# Shaping a minibinder against an MBL fold metallo-hydrolase

An arginine projects from a short helix of the target, an MBL fold metallo-hydrolase from Chloroflexota, with strands and loops nearby. The structures and binding outcomes here are all computed predictions, not measurements, and only experiments could confirm them.

Target sequence: MLREFQSRVVDRARITALPAYSTSSAVHARENGGLGFLISVNLFDVLYVGDTEVTPEMQRVSPDIAILPIDGNGTMSVEVAAQYVVETRPRYVIPCNWGAGGITAADVDRFKTLVGDRAIVHVPPQPK

Starting minibinder: SNAFKNRMLKQLKKILEEVLELREKPIFRSDYSEERKKRIMELIRNLKEMYWELRFLIEDSEDSEEDRAKIIKKKIEIIKELIKLKKEVNN

Computed backbone of the complex, before any changes:
Amino acid sequence: MLREFQSRVVDRARITALPAYSTSSAVHARENGGLGFLISVNLFDVLYVGDTEVTPEMQRVSPDIAILPIDGNGTMSVEVAAQYVVETRPRYVIPCNWGAGGITAADVDRFKTLVGDRAIVHVPPQPK
Amino acid sequence: SNAFKNRMLKQLKKILEEVLELREKPIFRSDYSEERKKRIMELIRNLKEMYWELRFLIEDSEDSEEDRAKIIKKKIEIIKELIKLKKEVNN
């Protein structure tokens, strides 16, 4: 079991668990033990932040691929997620937690606009 | 054989492991100033680029004095940058 700030090497990947939480809402409270993951292969970094607001821990990571929530329900809003991209400068961003709960394709388009050419925004098909 | 290549790849692997360790535990603390966090992020970004540049230099090298000199120069640049990262993380 991987806990916060613990790392494991699995095959050629180093996987580090990071806390994922909200302080502005009870939806993803810190005590729930939610996690994000930093996955590194030869310093190529994929950051899955989990269901989280922007935390001090994730601001110190400079990922190559960032997987970010944009739903704003105890997570990042579109604007907050776009600002994270501006600050940490990933090459690729994958927005998640949209398509339900009032977050629509228009919100994703707004995210793309705010990010601009600072990163490639890849929007996967939404699973049901 | 390519003993020089293998020695350089081993050294590069040790540098990679050190960068990963320095990045993960100490820098996730909340007590760093915003300016210090930005400096650490930039050092890590530079090291990532330098790592891949050096790796390509090593893998594509021919066994020539010119190629060996390029590799040694880039390795020294990485070590200098790594020393800066250690200072920022540990100070």

The starting design has no reliable modelled pose. Each step makes replacements in the incumbent, the best design so far, and is compared with it. Residues belong to the binder unless marked as the target's.

## The target's helical arginine and neighbouring loops

What does P26F do in the binder's first helix? The modelled interface improves greatly, and this design becomes the incumbent. A definite pose emerges, with F26 lying against the target's R60. An aromatic ring suits arginine's flat, charged end, and removing proline may also steady the helix.

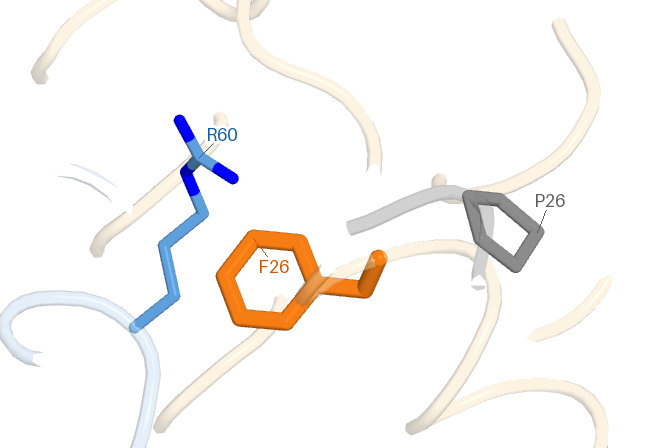
P26F beside target R60, with the old side chain gray, the new one orange and target residues blue. In every panel, a dashed line is a polar contact in that particular model; the description keeps to bonds found in a majority of the models.

How does L16F+I27V, in the same helix, compare? Computed binding goes down, so the incumbent stays. V27 keeps isoleucine's contacts with target E57, R60 and V61. F16 still touches target L43 but loses target N42, and W52 loses its hydrogen bond to that asparagine's backbone. The ring may fit this loop poorly, although neither replacement is tested alone.

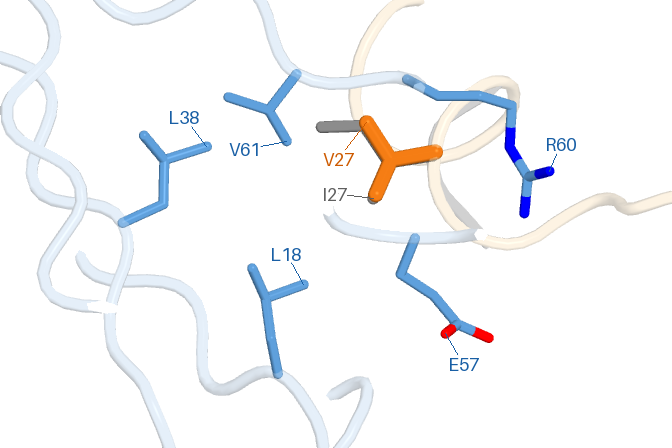
I27V with target L18, L38, E57, R60 and V61.

What follows from R29Q+K48M, in the connecting loop and second helix? The modelled interface deteriorates sharply. Q29 preserves the backbone hydrogen bond to target R60. M48 still meets target L43, but without lysine's charge it cannot form the salt bridges to target D45 and D64. Their loss is the likeliest cause, and the hydrogen bonds from Y51 and W52 to target N42 vanish too.

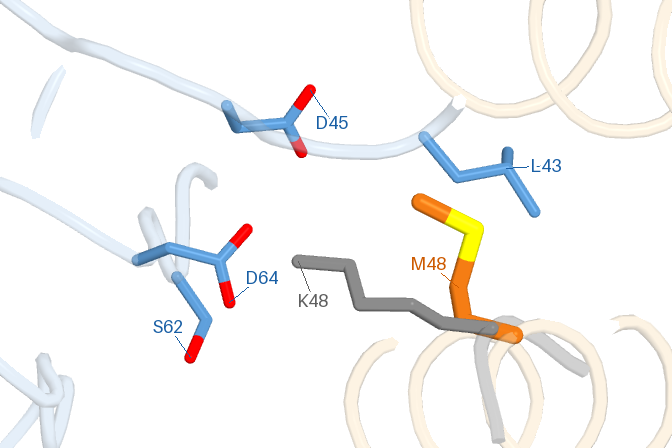
K48M with target L43, D45, S62 and D64.

## The strands and the asparagine loop

Does L20I+E24D change matters along the first helix? Computed binding goes down. I20 touches target R14 and L43 as leucine does. D24 retains the salt bridge to target R14 but here drops the hydrogen bonds to target S7 and T16, perhaps through shorter reach. Y51 also stops bonding to target N42, so the cause is uncertain.

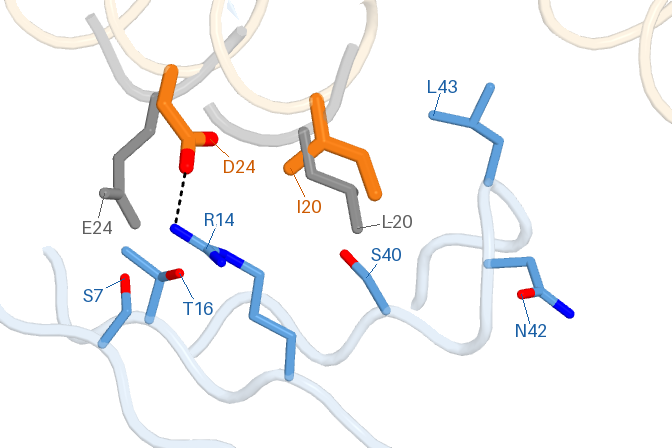
L20I+E24D with target S7, R14, T16 and L43.

What happens with F28D, at the end of that helix? The modelled interface deteriorates. Phenylalanine spreads across target F5, T16 and L18, whereas aspartate reaches only F5. A small, charged group is probably a poor cover for this largely nonpolar patch of strand.

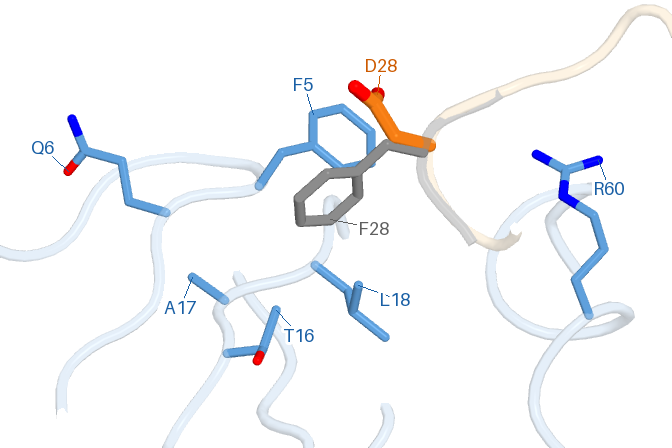
F28D with target F5, T16 and L18.

And with L16I+F28I? Computed binding is essentially unchanged, and the incumbent remains. I16 keeps leucine's contacts with target N42 and L43. I28, like aspartate, touches only target F5, and K48 and W52 give up some contacts. Reduced coverage alone therefore seems not to explain the aspartate result; staying nonpolar may matter more.

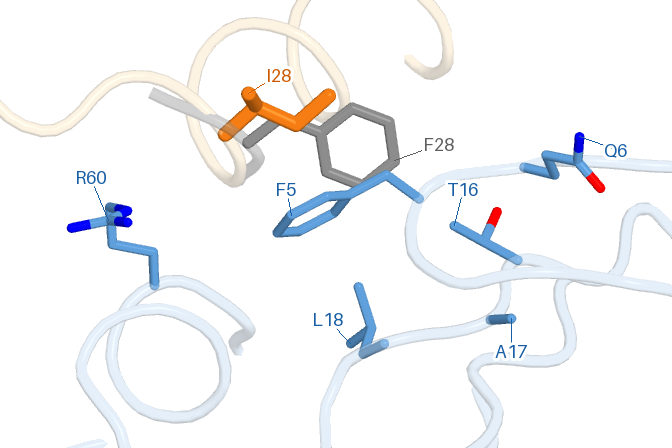
F28I with target F5, T16 and L18.

Where does L16K+L20Y lead? The modelled interface improves, and both replacements carry forward. K16 preserves leucine's contacts and adds a hydrogen bond to target N42. Y20 still rests against target R14 and L43, extends to target S40, and hydrogen-bonds to the backbone of target N42 and L43. Each offers a nonpolar body with a polar tip, which plausibly suits a loop that mixes both characters.

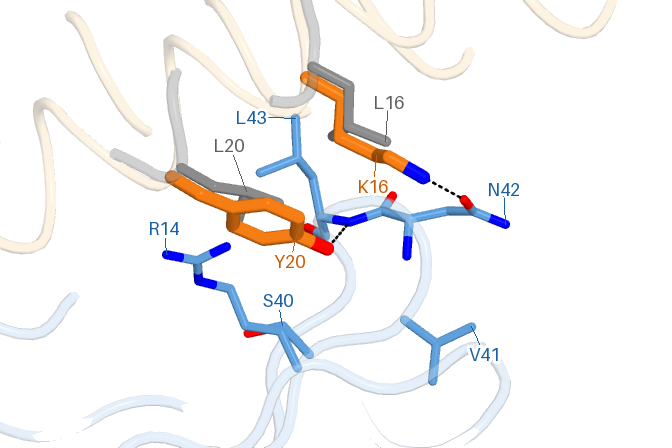
L16K+L20Y with target R14, S40, N42 and L43.

## The first helix and its flanking contacts

What is the effect of F26V+I27V? Computed binding goes down steeply. V27 again reproduces isoleucine's contacts. V26 still touches target R60 but lacks the backbone hydrogen bond that F26 makes to it in the incumbent, and F28 slips off target L18. Two smaller side chains may seat the end of the helix less firmly.

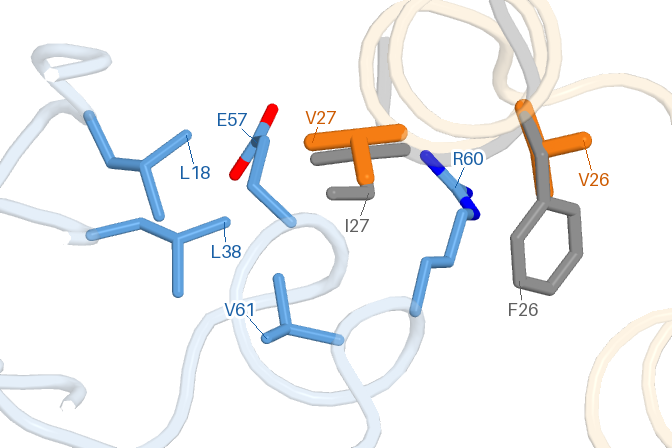
F26V+I27V with target L18, E57, R60 and V61.

How does Y20L+F28M+R45K+Y51L fare across both helices? The modelled interface deteriorates greatly. L20 gives up the hydrogen bonds to the target's loop backbone, and L51 loses target N42. M28 retains only target F5. K45 loses arginine's hydrogen bond to target S62 while staying near the like-charged target R89. With so many losses, no single replacement can be blamed.

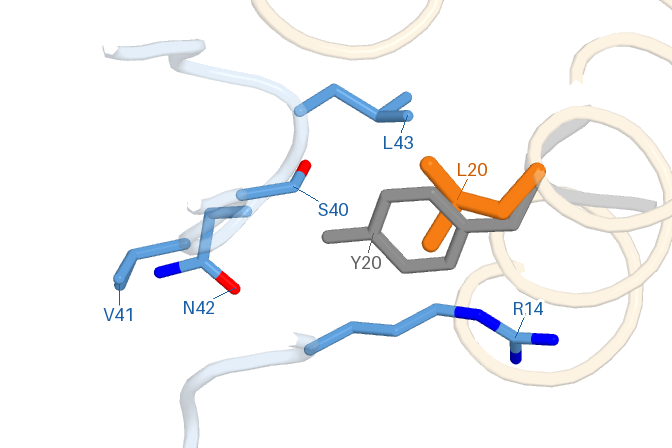
Y20L with target R14, S40, N42 and L43.

What about K16Y+E49I? Computed binding goes down. Position 49, in the second helix, has no lasting target contact in either form. Y16 keeps target L43 but loses all contact with target N42, hydrogen bond included. This echoes phenylalanine and suggests that a ring fits position 16 less well than a flexible chain.

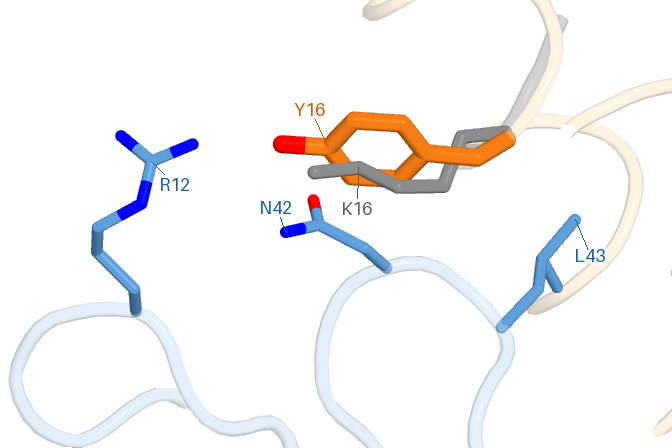
K16Y with target R12, N42 and L43.

What comes of K16R+E24D+R29M+Y51W? The modelled interface holds about level, leaving the incumbent in place. R16 keeps lysine's hydrogen bond to target N42, and M29 keeps the backbone bond to target R60. W51 covers target N42 and L43 without tyrosine's hydrogen bond. This time D24 bonds to target S7 and T16 as well as R14, so aspartate can apparently serve in some settings.

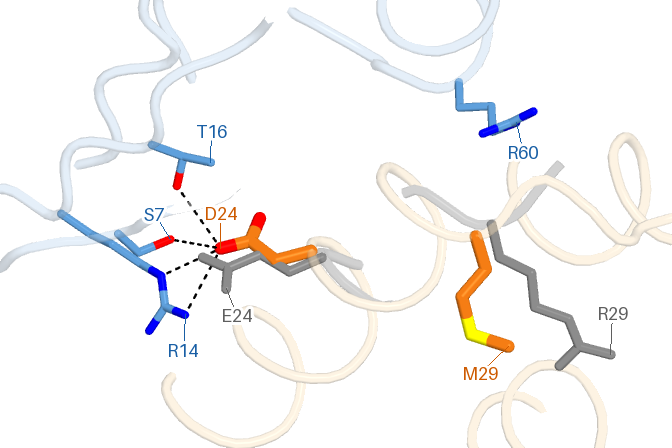
E24D+R29M with target S7, R14, T16 and R60.

How does the design respond to Y20F+F26Q+S30V+Y51L? Computed binding goes down drastically, and no dependable pose remains. The replacements remove the hydroxyl of Y20, the ring beside target R60 and the tyrosine that bonds to target N42. Loop residue S30 only grazes target R60 in the incumbent. Several supports probably fail together, but there are no new contacts to interpret.

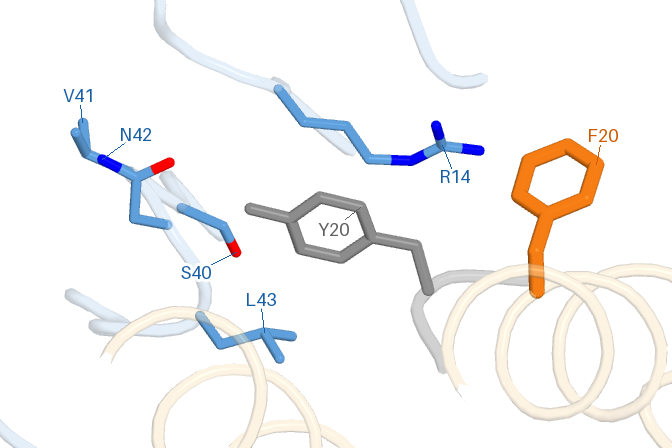
Y20F, with the variant laid onto the earlier design's pose, near target R14, S40, N42 and L43.

## The polar and nonpolar faces of the strands

What does E24I do alone? The modelled interface deteriorates. Glutamate forms a salt bridge with target R14 and hydrogen bonds with target S7 and T16, while isoleucine merely leans on T16. This cluster of a positive charge and hydroxyl groups appears to favor an acidic partner.

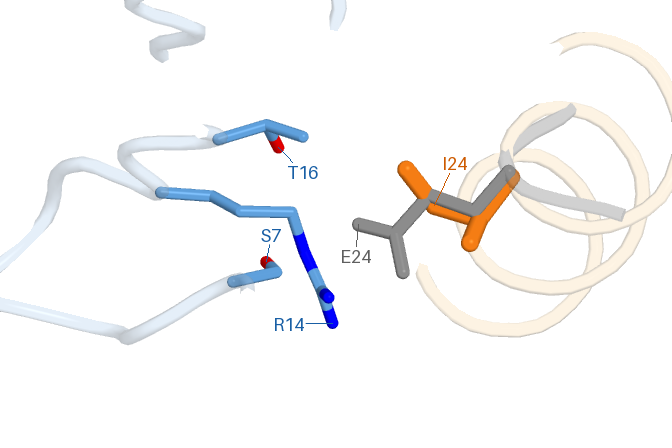
E24I with target S7, R14 and T16.

Is E24Q+F26M any different? Computed binding goes down here too. Q24 hydrogen-bonds to target S7 and R14, but loses the salt bridge and the bond to target T16. M26 touches target R60 without the backbone hydrogen bond. Either the missing charge or the missing ring could be responsible.

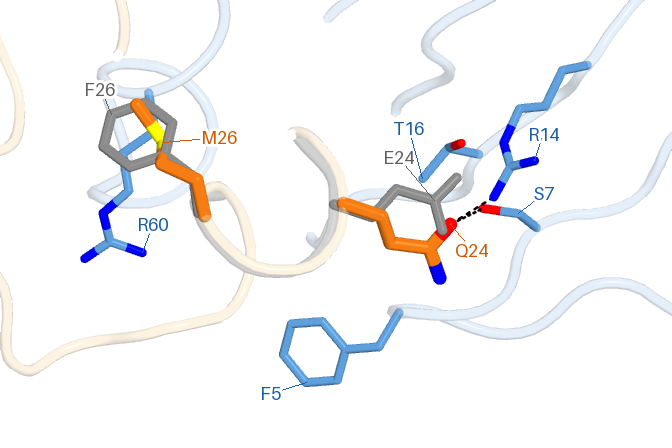
E24Q+F26M with target S7, R14, T16 and R60.

What happens under E24N+I27K? The modelled interface deteriorates severely. Short, neutral N24 only brushes target S7. K27 trades isoleucine's close fit and backbone bond to target R60 for glancing contacts, and F28 loses target T16 and L18. A charge among target L18, L38 and V61 is probably unwelcome, compounding the losses at position 24.

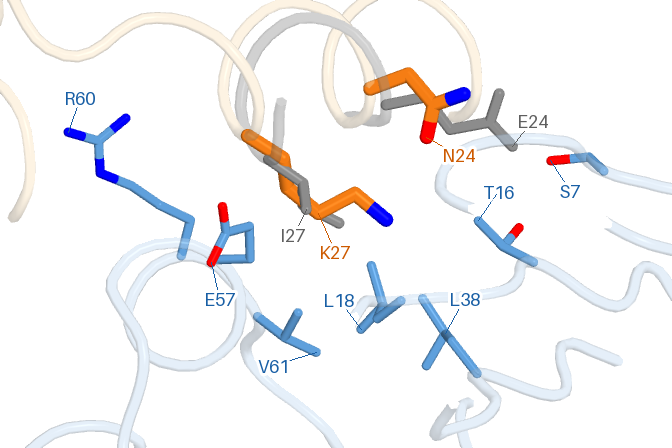
E24N+I27K with target S7, T16, L18, L38, R60 and V61.

How does R23E+F28E play out? Computed binding goes down by a wide margin. R23 hydrogen-bonds to target S40 and pairs with target D45, whereas E23 confronts that aspartate with a like charge. E28 keeps only target F5, and K48 loses its links to target S62 and D64. Repulsion and a charge on the nonpolar patch may both contribute.

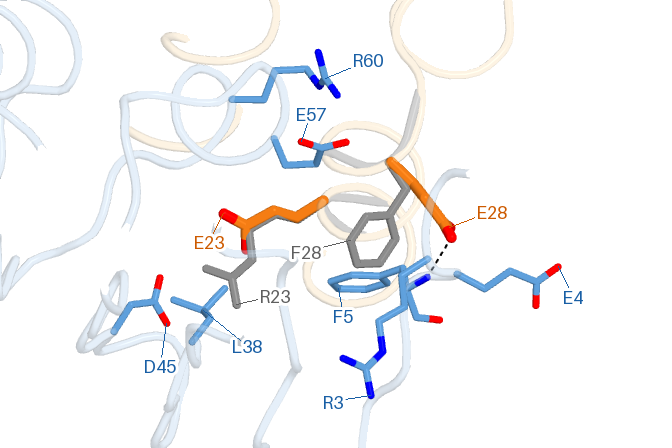
R23E+F28E with target F5, L38, D45 and E57.

And E24M+F26Y+F28Y+E49Y? The modelled interface deteriorates. Y26 preserves phenylalanine's interactions with target R60, and Y49 makes no lasting contact with the target. M24 exchanges the polar network for simple contact with target T16, Y28 retains only target F5, and K37 leaves target R60. The change at 24 resembles the isoleucine result, though it is not isolated here.

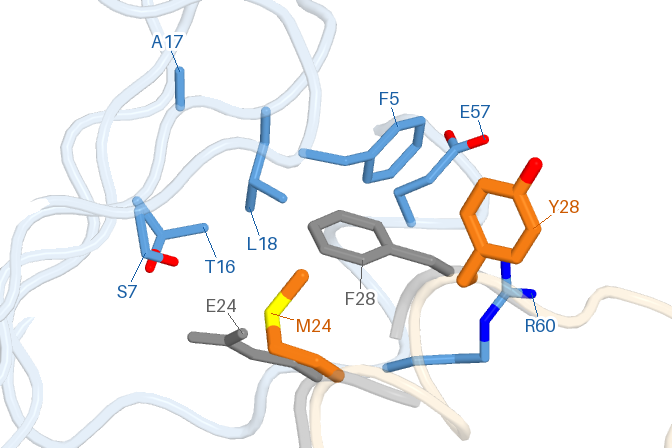
E24M+F28Y with target F5, S7, T16 and L18.

## The second helix and the rim of the site

What does R55Q+D60E do in the second helix? Computed binding goes up, giving a new incumbent. R55 sits near target R12, a like charge, while neutral Q55 just skims target N42. Position 60 has no consistent target contact before or after. W52 shifts its packing from target N42 to L43 and F44. Reduced repulsion or this repacking may explain the gain.

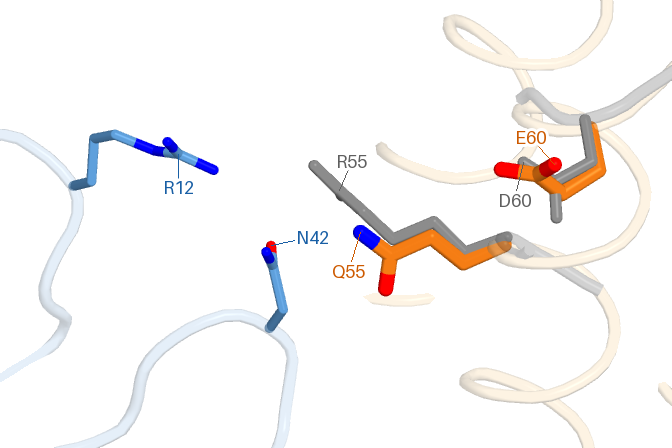
R55Q+D60E with target R12 and N42.

What results from K25E+R29Q+K37R+Q55K? The modelled interface improves, and all four replacements are kept. R37 stays against target R60 and adds a hydrogen bond to the backbone of target Q59. I27 gains target L18, and M41 gains target Q59 and S62. E25 makes no lasting contact, and Q29 keeps the backbone bond to target R60. K55 only skims target N42, so positive charge is not simply excluded there. The new bond from R37 is a plausible contributor, but credit cannot be assigned.

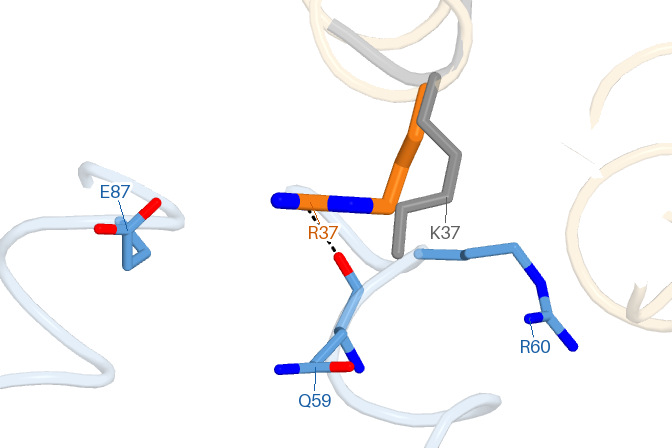
K37R with target Q59, R60 and E87.

## The whole interface

This design is the best overall, with a confident modelled pose and far better predicted binding than the start. It carries L16K+L20Y+K25E+P26F+R29Q+K37R+R55K+D60E.

Final minibinder: SNAFKNRMLKQLKKIKEEVYELREEFIFQSDYSEERRKRIMELIRNLKEMYWELKFLIEESEDSEEDRAKIIKKKIEIIKELIKLKKEVNN

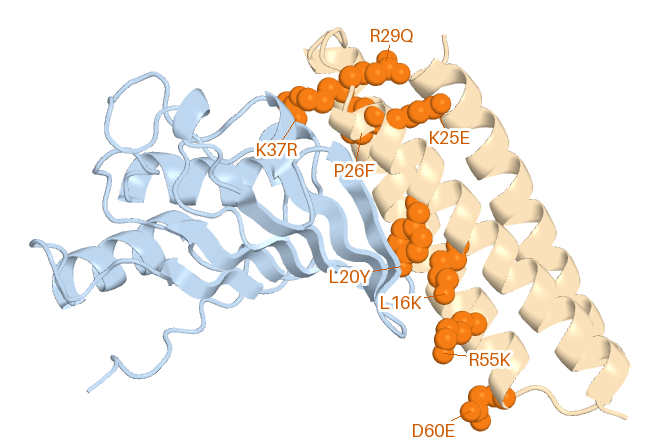
The final complex, with the target pale blue, the binder pale orange and side chains that differ from the start as orange spheres.

Around target R60, the predictions favor an aromatic ring at 26, the clearest single gain, and nonpolar isoleucine at 27. Position 29 bonds through its backbone and accepts varied side chains, while R37 and M41 contact the same target helix. On the strands, they favor a hydrophobic residue at 28 and an acid at 24, facing target S7, R14 and T16.

At the loop holding target N42 and L43, the predictions favor lysine or arginine at 16, tyrosine at 20, and large aromatics at 51 and 52. Positive side chains at 23 and 48 complement target D45, with K48 also reaching target D64, and R45 bonds to target S62.

The predictions disfavor rings at 16, charges at 27 or 28, neutral residues at 24, and combinations that strip the ring from 26 or the positive charge from 23 or 48. Most of these preferences rest on grouped replacements, so they are less certain than those tested alone.